Antibody substitutions against a Bacillaceae enoyl-CoA hydratase

The target was an enoyl-CoA hydratase from Bacillaceae, possibly a single domain of the protein. The site combined strands with neighbouring loops, including a polar lysine-to-glutamate stretch.

Target sequence: MLTKKAKIGRKLEDISIGEKLIVTEHIDEKHIYLYLALTGDTNPLYTQYNYASQTKYNKPIVPSFIISGLISAAVTKHLPGPGSHVIKKELQFDQHIYHNETISIHFEIVDIHSELNEVTINVSVLNKTQTEIANGKLVVIPPTVNQSNALLYENF

Starting antibody Fv: VH: EVKLEESGGGLVQAGGSMKLSCVASGFTLEFYVINWVRQSPEKGLEWVAEIDHADDDGATHYAESVKGRFSISRDDSRSTVYLQMNNLRAEDTGIYYCTRYFQIRGTAKDYWGQGTSVTVSS VL: DIVLTQSPASLAVSPGQRATISCRPSESDLPIPPESWNWFQQKPGQPPKLLIYAASKLNSGVPARFTGSGSGTDFSLNIHPMEEDDIAMYFCQQITEDYRTFGGGTKLEIK

Structure prediction before any mutation:
Amino acid sequence: MLTKKAKIGRKLEDISIGEKLIVTEHIDEKHIYLYLALTGDTNPLYTQYNYASQTKYNKPIVPSFIISGLISAAVTKHLPGPGSHVIKKELQFDQHIYHNETISIHFEIVDIHSELNEVTINVSVLNKTQTEIANGKLVVIPPTVNQSNALLYENF
Amino acid sequence: EVKLEESGGGLVQAGGSMKLSCVASGFTLEFYVINWVRQSPEKGLEWVAEIDHADDDGATHYAESVKGRFSISRDDSRSTVYLQMNNLRAEDTGIYYCTRYFQIRGTAKDYWGQGTSVTVSS
Amino acid sequence: DIVLTQSPASLAVSPGQRATISCRPSESDLPIPPESWNWFQQKPGQPPKLLIYAASKLNSGVPARFTGSGSGTDFSLNIHPMEEDDIAMYFCQQITEDYRTFGGGTKLEIK
Repeated sequence: MLTKKAKIGRKLEDISIGEKLIVTEHIDEKHIYLYLALTGDTNPLYTQYNYASQTKYNKPIVPSFIISGLISAAVTKHLPGPGSHVIKKELQFDQHIYHNETISIHFEIVDIHSELNEVTINVSVLNKTQTEIANGKLVVIPPTVNQSNALLYENF
Repeated sequence: EVKLEESGGGLVQAGGSMKLSCVASGFTLEFYVINWVRQSPEKGLEWVAEIDHADDDGATHYAESVKGRFSISRDDSRSTVYLQMNNLRAEDTGIYYCTRYFQIRGTAKDYWGQGTSVTVSS
Repeated sequence: DIVLTQSPASLAVSPGQRATISCRPSESDLPIPPESWNWFQQKPGQPPKLLIYAASKLNSGVPARFTGSGSGTDFSLNIHPMEEDDIAMYFCQQITEDYRTFGGGTKLEIK
């Protein structure tokens, strides 16, 4: 059975410089497991206490790829939203985070390139103590298909 | 310019209630974590409560000394954070500050208001 | 709750000499990471001002005569050389998940 149509994100003309978005994500063991299953990356720093306890980190840390994925997903979910395409990411990871920690991801539209149909988005990732653990920029192509012309299924 | 301005303090009888306000200007309040910190001559600085940014389900945190008596809230349309204080005790007497702290790009940003005075008489 | 024991409660130092303030968590079973540790200065009639963050990093505009150090369970603030402008109250602070606490404060005076 087909479901009602889903929302298409915002087109370039509906986006303004200075717009902000914040997304809160809790990173748990399911994220770690799915990362390992996806990539085959069994790096003991990410998964094994006996290895990590011998490092300056003291216990297993979250792979930066998971943070990078959550950043991209927030953009395609919320700003510009569904139908968006992330074509460039430049990220710097200055601090680690541990399993079962919560982060807040802060986005700001900083540039709009009308001829290319691109927006540039600054990103900053903070931990619970309000310390930035990652930062960078994304270049995103907003959706171009009108809401009325898109037939989408919410339950896919 | 970032600015935090507290108000609503004054004299209150023990067991009474009081609501403090913190008006924010120069930044969009909904994107920031806000804390209340109080100060007395006897105890110095004491953290009271924290409210997370608006998108975090209104998460709040309290010092053990005020749990169950104090409630922090926000009204982002008015750029204001509130501290509702109930069942006040003499030990709650002090100057109450609204603060914002974060660290980005290895640089800390720390903002305090001038404070509002609360006196709890018995 | 983590209680921070700050010592001494009061300190008088001659100009040009060294002032040292220490701060320790009362429950030291879990080390406090340096990134969670701050120092504040408060002059009379003013709100507190961030002096040192992340245990050892100077906040903007803070003179190099201030030095923060320590890790885990023992943190210190050092002022050398002591100047009259440094007369103030000093507070240590820790920030961990769900907890923020301050030390009891140190009144620093000129001898």

Numbering is sequential along each chain; H: and L: mark the antibody's heavy and light chains, and unprefixed residues belong to the target. All structures and binding changes came from computer prediction, with nothing measured experimentally. Each mutant was made from and compared with the best so far, the working design.

1. H:D55L + H:Q103N lowered predicted affinity. H:Asp55 in CDR-H2 had rested against Ile22, while H:Gln103 in CDR-H3 had formed backbone-to-backbone hydrogen bonds with Gln130 and Glu132 and touched Thr131. The mutant could not be placed reliably, leaving the cause unclear, and was dropped.

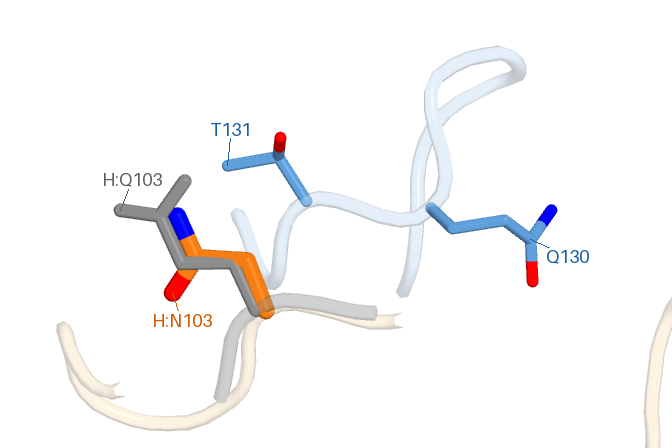
H:Q103N near Gln130 and Thr131, with the old side chain gray, the new one orange and target residues blue. Throughout, dashed lines are the polar contacts of just the one model drawn; the text goes by what most predictions agree on, which may be fewer bonds.

2. H:F31D + H:R105Q gave a poorer predicted binder, also discarded. H:Phe31 in CDR-H1 had covered Lys20, Leu21 and Ile22. H:Arg105 in CDR-H3 had held Glu132 by a salt bridge and a backbone hydrogen bond, and touched Asn135. No dependable pose emerged; putting a carboxylate on a largely nonpolar patch and removing a positive charge could each have hurt.

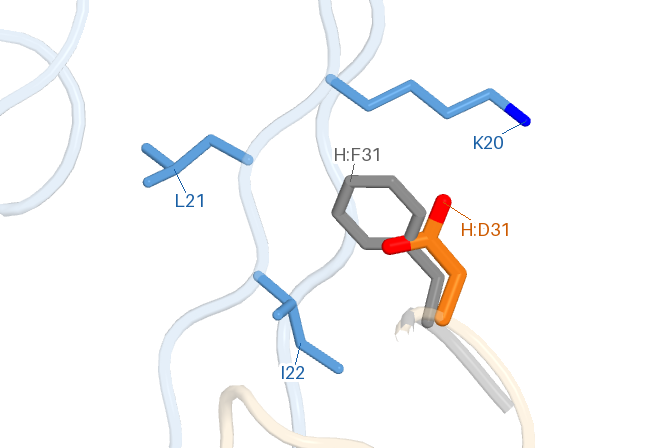
H:F31D beside Lys20, Leu21 and Ile22, with the mutant overlaid on the earlier pose.

3. H:F102Q + H:I104V was predicted to boost binding greatly and became the working design. In CDR-H3, H:Phe102 had only leaned on Gln130, whereas glutamine also hydrogen-bonded to it and reached Leu126. H:Val104 kept isoleucine's contact with Glu132, and H:Asp56 gained a salt bridge to Lys128. An amide plausibly suited this polar loop better than a ring, though neither substitution was tested alone.

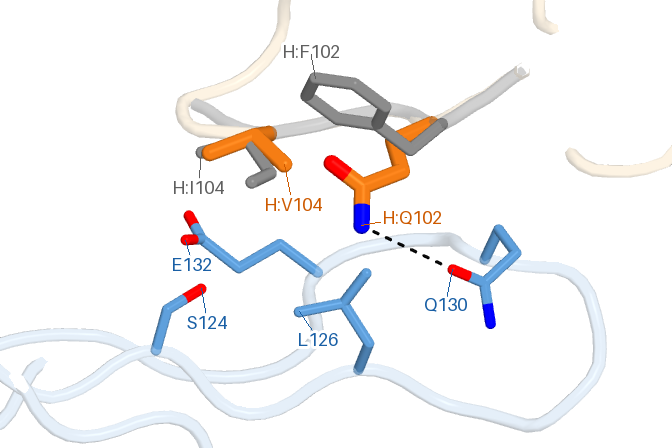
H:F102Q + H:I104V among Ser124, Leu126, Gln130 and Glu132.

4. With L:I95L + L:T96G, predicted affinity was higher, and both CDR-L3 substitutions were kept. Position L:95 sat against Thr129 before and after, and L:96 still only grazed it. These contacts did not explain the gain.

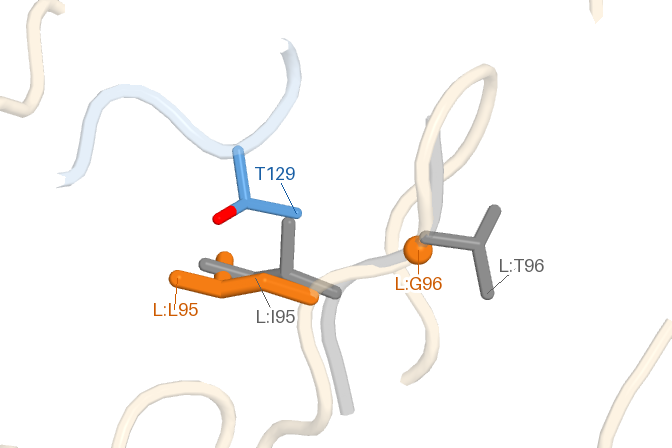
L:I95L + L:T96G next to Thr129.

5. H:Q103V + L:P33N + L:S36P made a better predicted binder and was carried forward. H:Val103 preserved the backbone bonds to Gln130 and Glu132 and the Thr131 contact, as might a residue well suited to extended backbones. In CDR-L1, L:Asn33 met His96 where proline had made no lasting contact, and L:Pro34 settled onto Gln95 and Thr131. Position L:36 stayed off the target, while the heavy chain lost contact with Leu21 and Val23. A reshaped CDR-L1 may have helped.

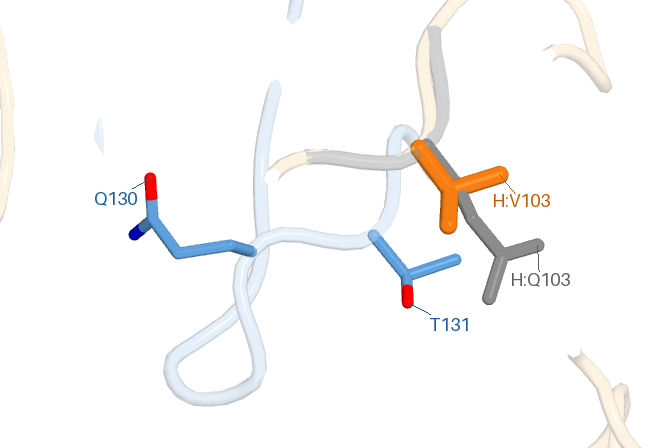
H:Q103V alongside Gln130 and Thr131.

6. H:R105K + L:L30I left predicted affinity about the same and was not adopted. Lysine retained the backbone hydrogen bond to Glu132 but lost the salt bridge and the Asn135 contact. L:Ile30 in CDR-L1 gave up leucine's contact with Asn58. The lost interactions therefore seemed dispensable here.

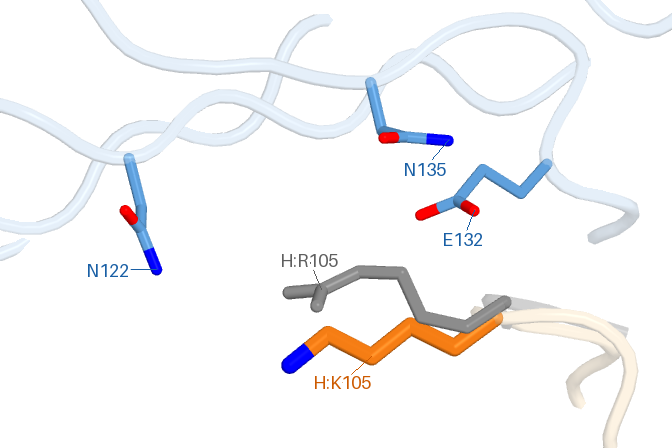
H:R105K near Asn122, Glu132 and Asn135.

7. H:D55S + L:W37K made little difference to predicted binding, so the working design stood. H:Asp55 had by now only brushed Ile22 and Thr24, and the smaller serine rested on Ile22. Neither residue at L:37 in CDR-L1 engaged the target steadily, consistent with a peripheral position.

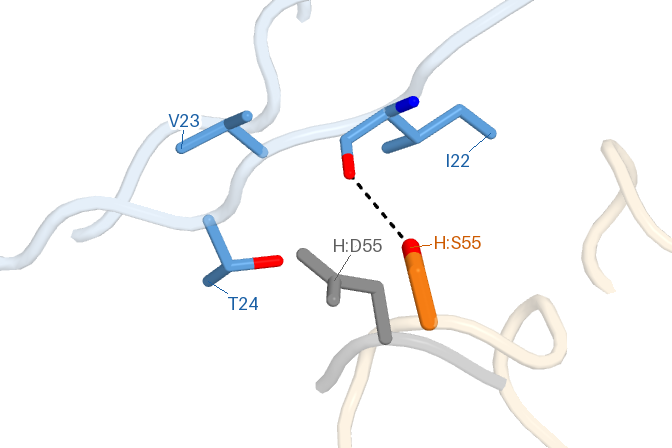
H:D55S beside Ile22, Val23 and Thr24.

8. H:V104H + L:N33D + L:P34Q was much less likely to bind, by the model, and was set aside. Histidine, like valine, only skimmed the target. L:Asp33 added a hydrogen bond to His96, but L:Gln34 lost proline's hold on Gln95 and Thr131. Although H:Phe31 regained Leu21, H:Gln102 lost its hydrogen bond to Gln130, and H:Val103 lost Thr131 and its backbone bond to Glu132. Loosening of this central pairing probably outweighed the gains.

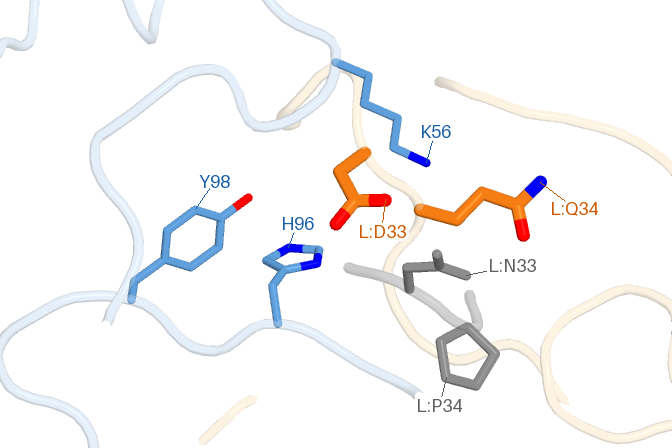
L:N33D + L:P34Q near Lys56, His96 and Tyr98, with the old binder overlaid on the new pose.

9. For H:D55S + H:R105K, predicted affinity was essentially unchanged, and neither was retained. Serine again lay against Ile22, and lysine again kept only the backbone bond to Glu132. Both now looked tolerated with different partners.

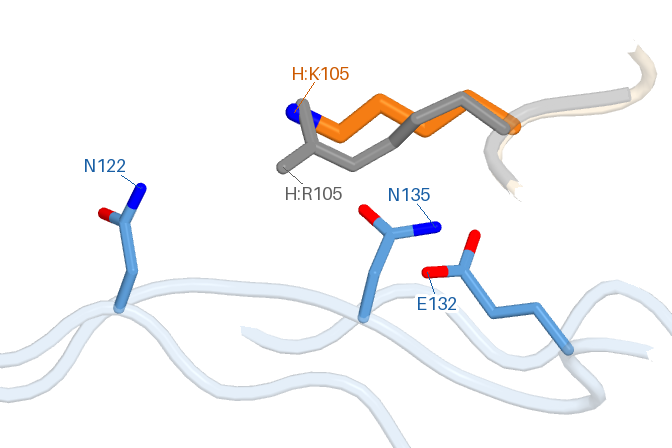
H:R105K with Asn122, Glu132 and Asn135.

10. H:V104R + L:P34A was predicted to diminish binding and was rejected. Arginine reached further than valine, hydrogen-bonding to His106 and lying against Glu132, and H:Asp55 regained Val23. Alanine, however, lost the proline contacts with Gln95 and Thr131. As in mutant 8, a new hydrogen bond did not rescue the design, but both mutants altered H:104 and L:34 together, so either could have been responsible.

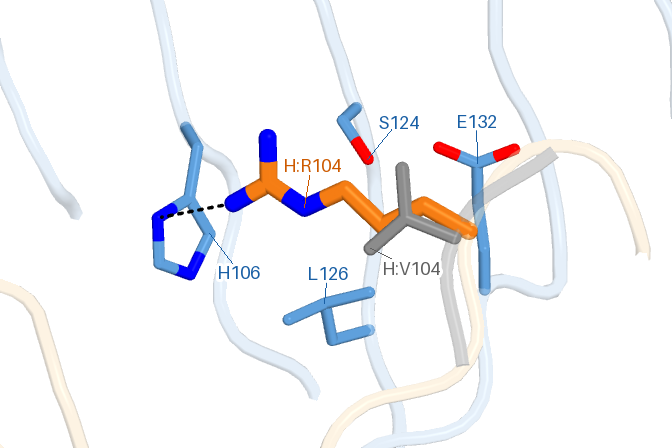
H:V104R among His106, Ser124, Leu126 and Glu132.

11. H:F31Y + H:V33K sharply lowered predicted affinity and was not kept. Tyrosine covered Lys20 and Ile22 just as phenylalanine had. H:Lys33 in CDR-H1 kept valine's Gln130 contact and hydrogen-bonded to the Lys128 backbone, but brought its positive charge close to that lysine's own. L:Pro34 also slipped off Gln95. Charge repulsion was a likely cause.

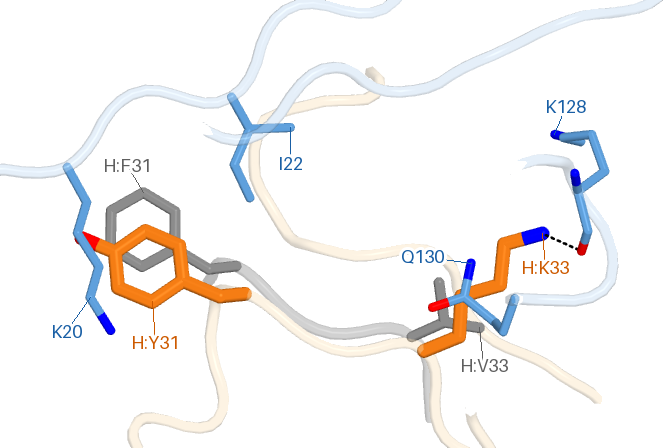
H:F31Y + H:V33K facing Lys20, Ile22, Lys128 and Gln130.

12. H:Y101V + H:R105I produced a far poorer predicted binder and was abandoned. H:Tyr101 had only grazed Thr129 and Gln130, though its ring may have supported CDR-H3. Isoleucine replaced the long, charged arginine beside Glu132 with a branched hydrocarbon. Without a trustworthy pose, the two effects could not be traced.

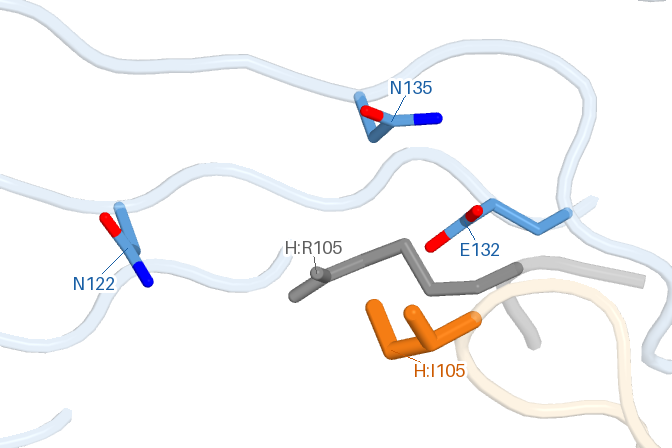
H:R105I near Asn122, Glu132 and Asn135, with the mutant overlaid on the earlier pose.

13. H:F31Y + L:L30Y was about as likely to bind, by the model, and the working design remained. H:Tyr31 maintained the Lys20 and Ile22 contacts, while L:Tyr30 lost Asn58 at no evident cost. This tolerance of H:Tyr31 pointed to H:V33K as the liability in mutant 11.

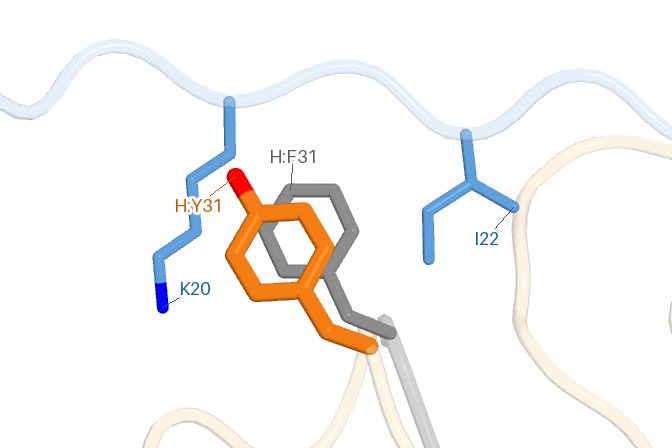
H:F31Y against Lys20 and Ile22.

14. H:D52G + H:R105I + L:N33D was predicted to diminish binding severely and was discarded. H:Asp52 in CDR-H2 had formed a salt bridge with Lys128, H:Arg105 another with Glu132, and L:Asn33 had touched His96. The mutant had no reliable placement. Removing both charged partners may have been too costly, although no single substitution could be blamed.

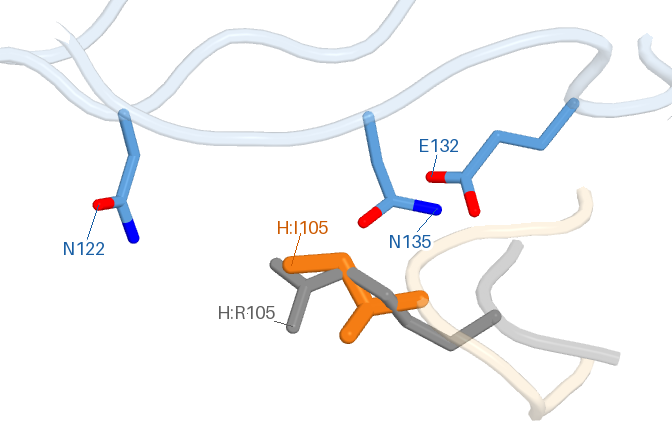
H:R105I beside Asn122, Glu132 and Asn135.

15. After H:Y101W + L:P34L + L:L95I, predicted affinity was much lower, and the mutant was dropped. Tryptophan, like tyrosine, only brushed Thr129 and Gln130, and the restored L:Ile95 still met Thr129. L:Leu34 touched His96 instead of Gln95 and Thr131. That shift echoed the earlier losses of L:Pro34, though the other substitutions may have contributed.

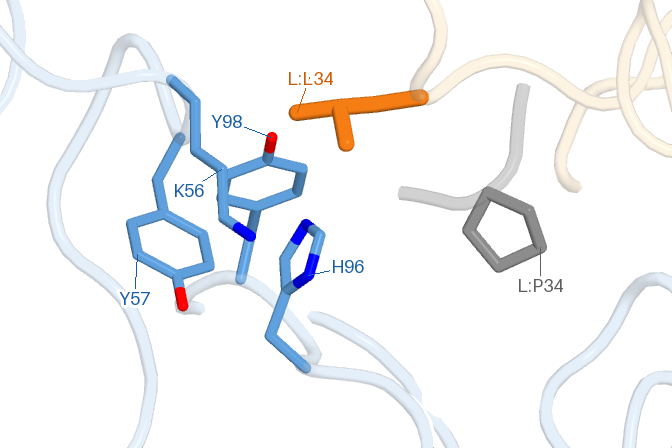
L:P34L near Lys56, Tyr57, His96 and Tyr98, with the old binder overlaid on the new pose.

The best design overall was mutant 5, carrying H:F102Q + H:Q103V + H:I104V + L:P33N + L:S36P + L:I95L + L:T96G. It was a far better predicted binder than the starting antibody, with a moderately confident modelled interface.

Final sequence: VH: EVKLEESGGGLVQAGGSMKLSCVASGFTLEFYVINWVRQSPEKGLEWVAEIDHADDDGATHYAESVKGRFSISRDDSRSTVYLQMNNLRAEDTGIYYCTRYQVVRGTAKDYWGQGTSVTVSS VL: DIVLTQSPASLAVSPGQRATISCRPSESDLPINPEPWNWFQQKPGQPPKLLIYAASKLNSGVPARFTGSGSGTDFSLNIHPMEEDDIAMYFCQQLGEDYRTFGGGTKLEIK

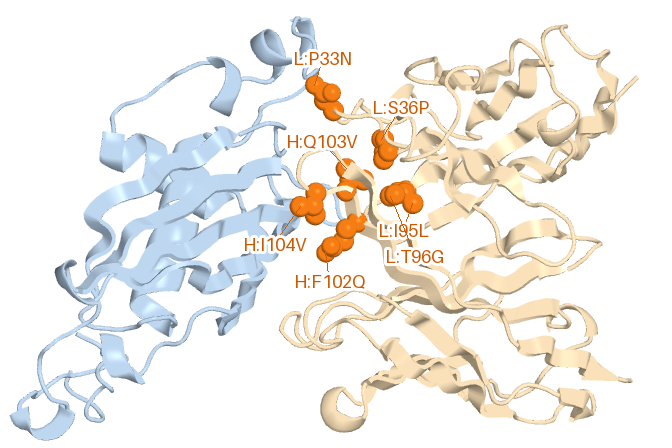
The final complex, with the target pale blue, the binder pale orange and side chains differing from the start as orange spheres.

The predictions favored a binder centred on the Lys128 to Glu132 loop. CDR-H3 carried this interface through a hydrogen-bonding amide at H:102, valine at H:103 pairing backbones with Gln130 and Glu132, and arginine or lysine at H:105; compact valine accompanied them at H:104. Lys128 was met by acidic H:Asp52 and L:Glu97, and its backbone by L:Arg100. Around this core, the favored arrangement put an aromatic ring at H:31 over Lys20 and Ile22, leucine at L:95 against Thr129, asparagine at L:33 by His96, and proline at L:34 on Gln95 and Thr131. Positions H:55, L:30 and L:37 appeared tolerant.

The predictions argued against a positive charge at H:33 near Lys128, and against gaining peripheral hydrogen bonds at the expense of the central pairing. Every mutant that replaced L:Pro34 or H:Tyr101, enlarged H:Val104 or neutralized H:105 also fared worse, though always with other substitutions present.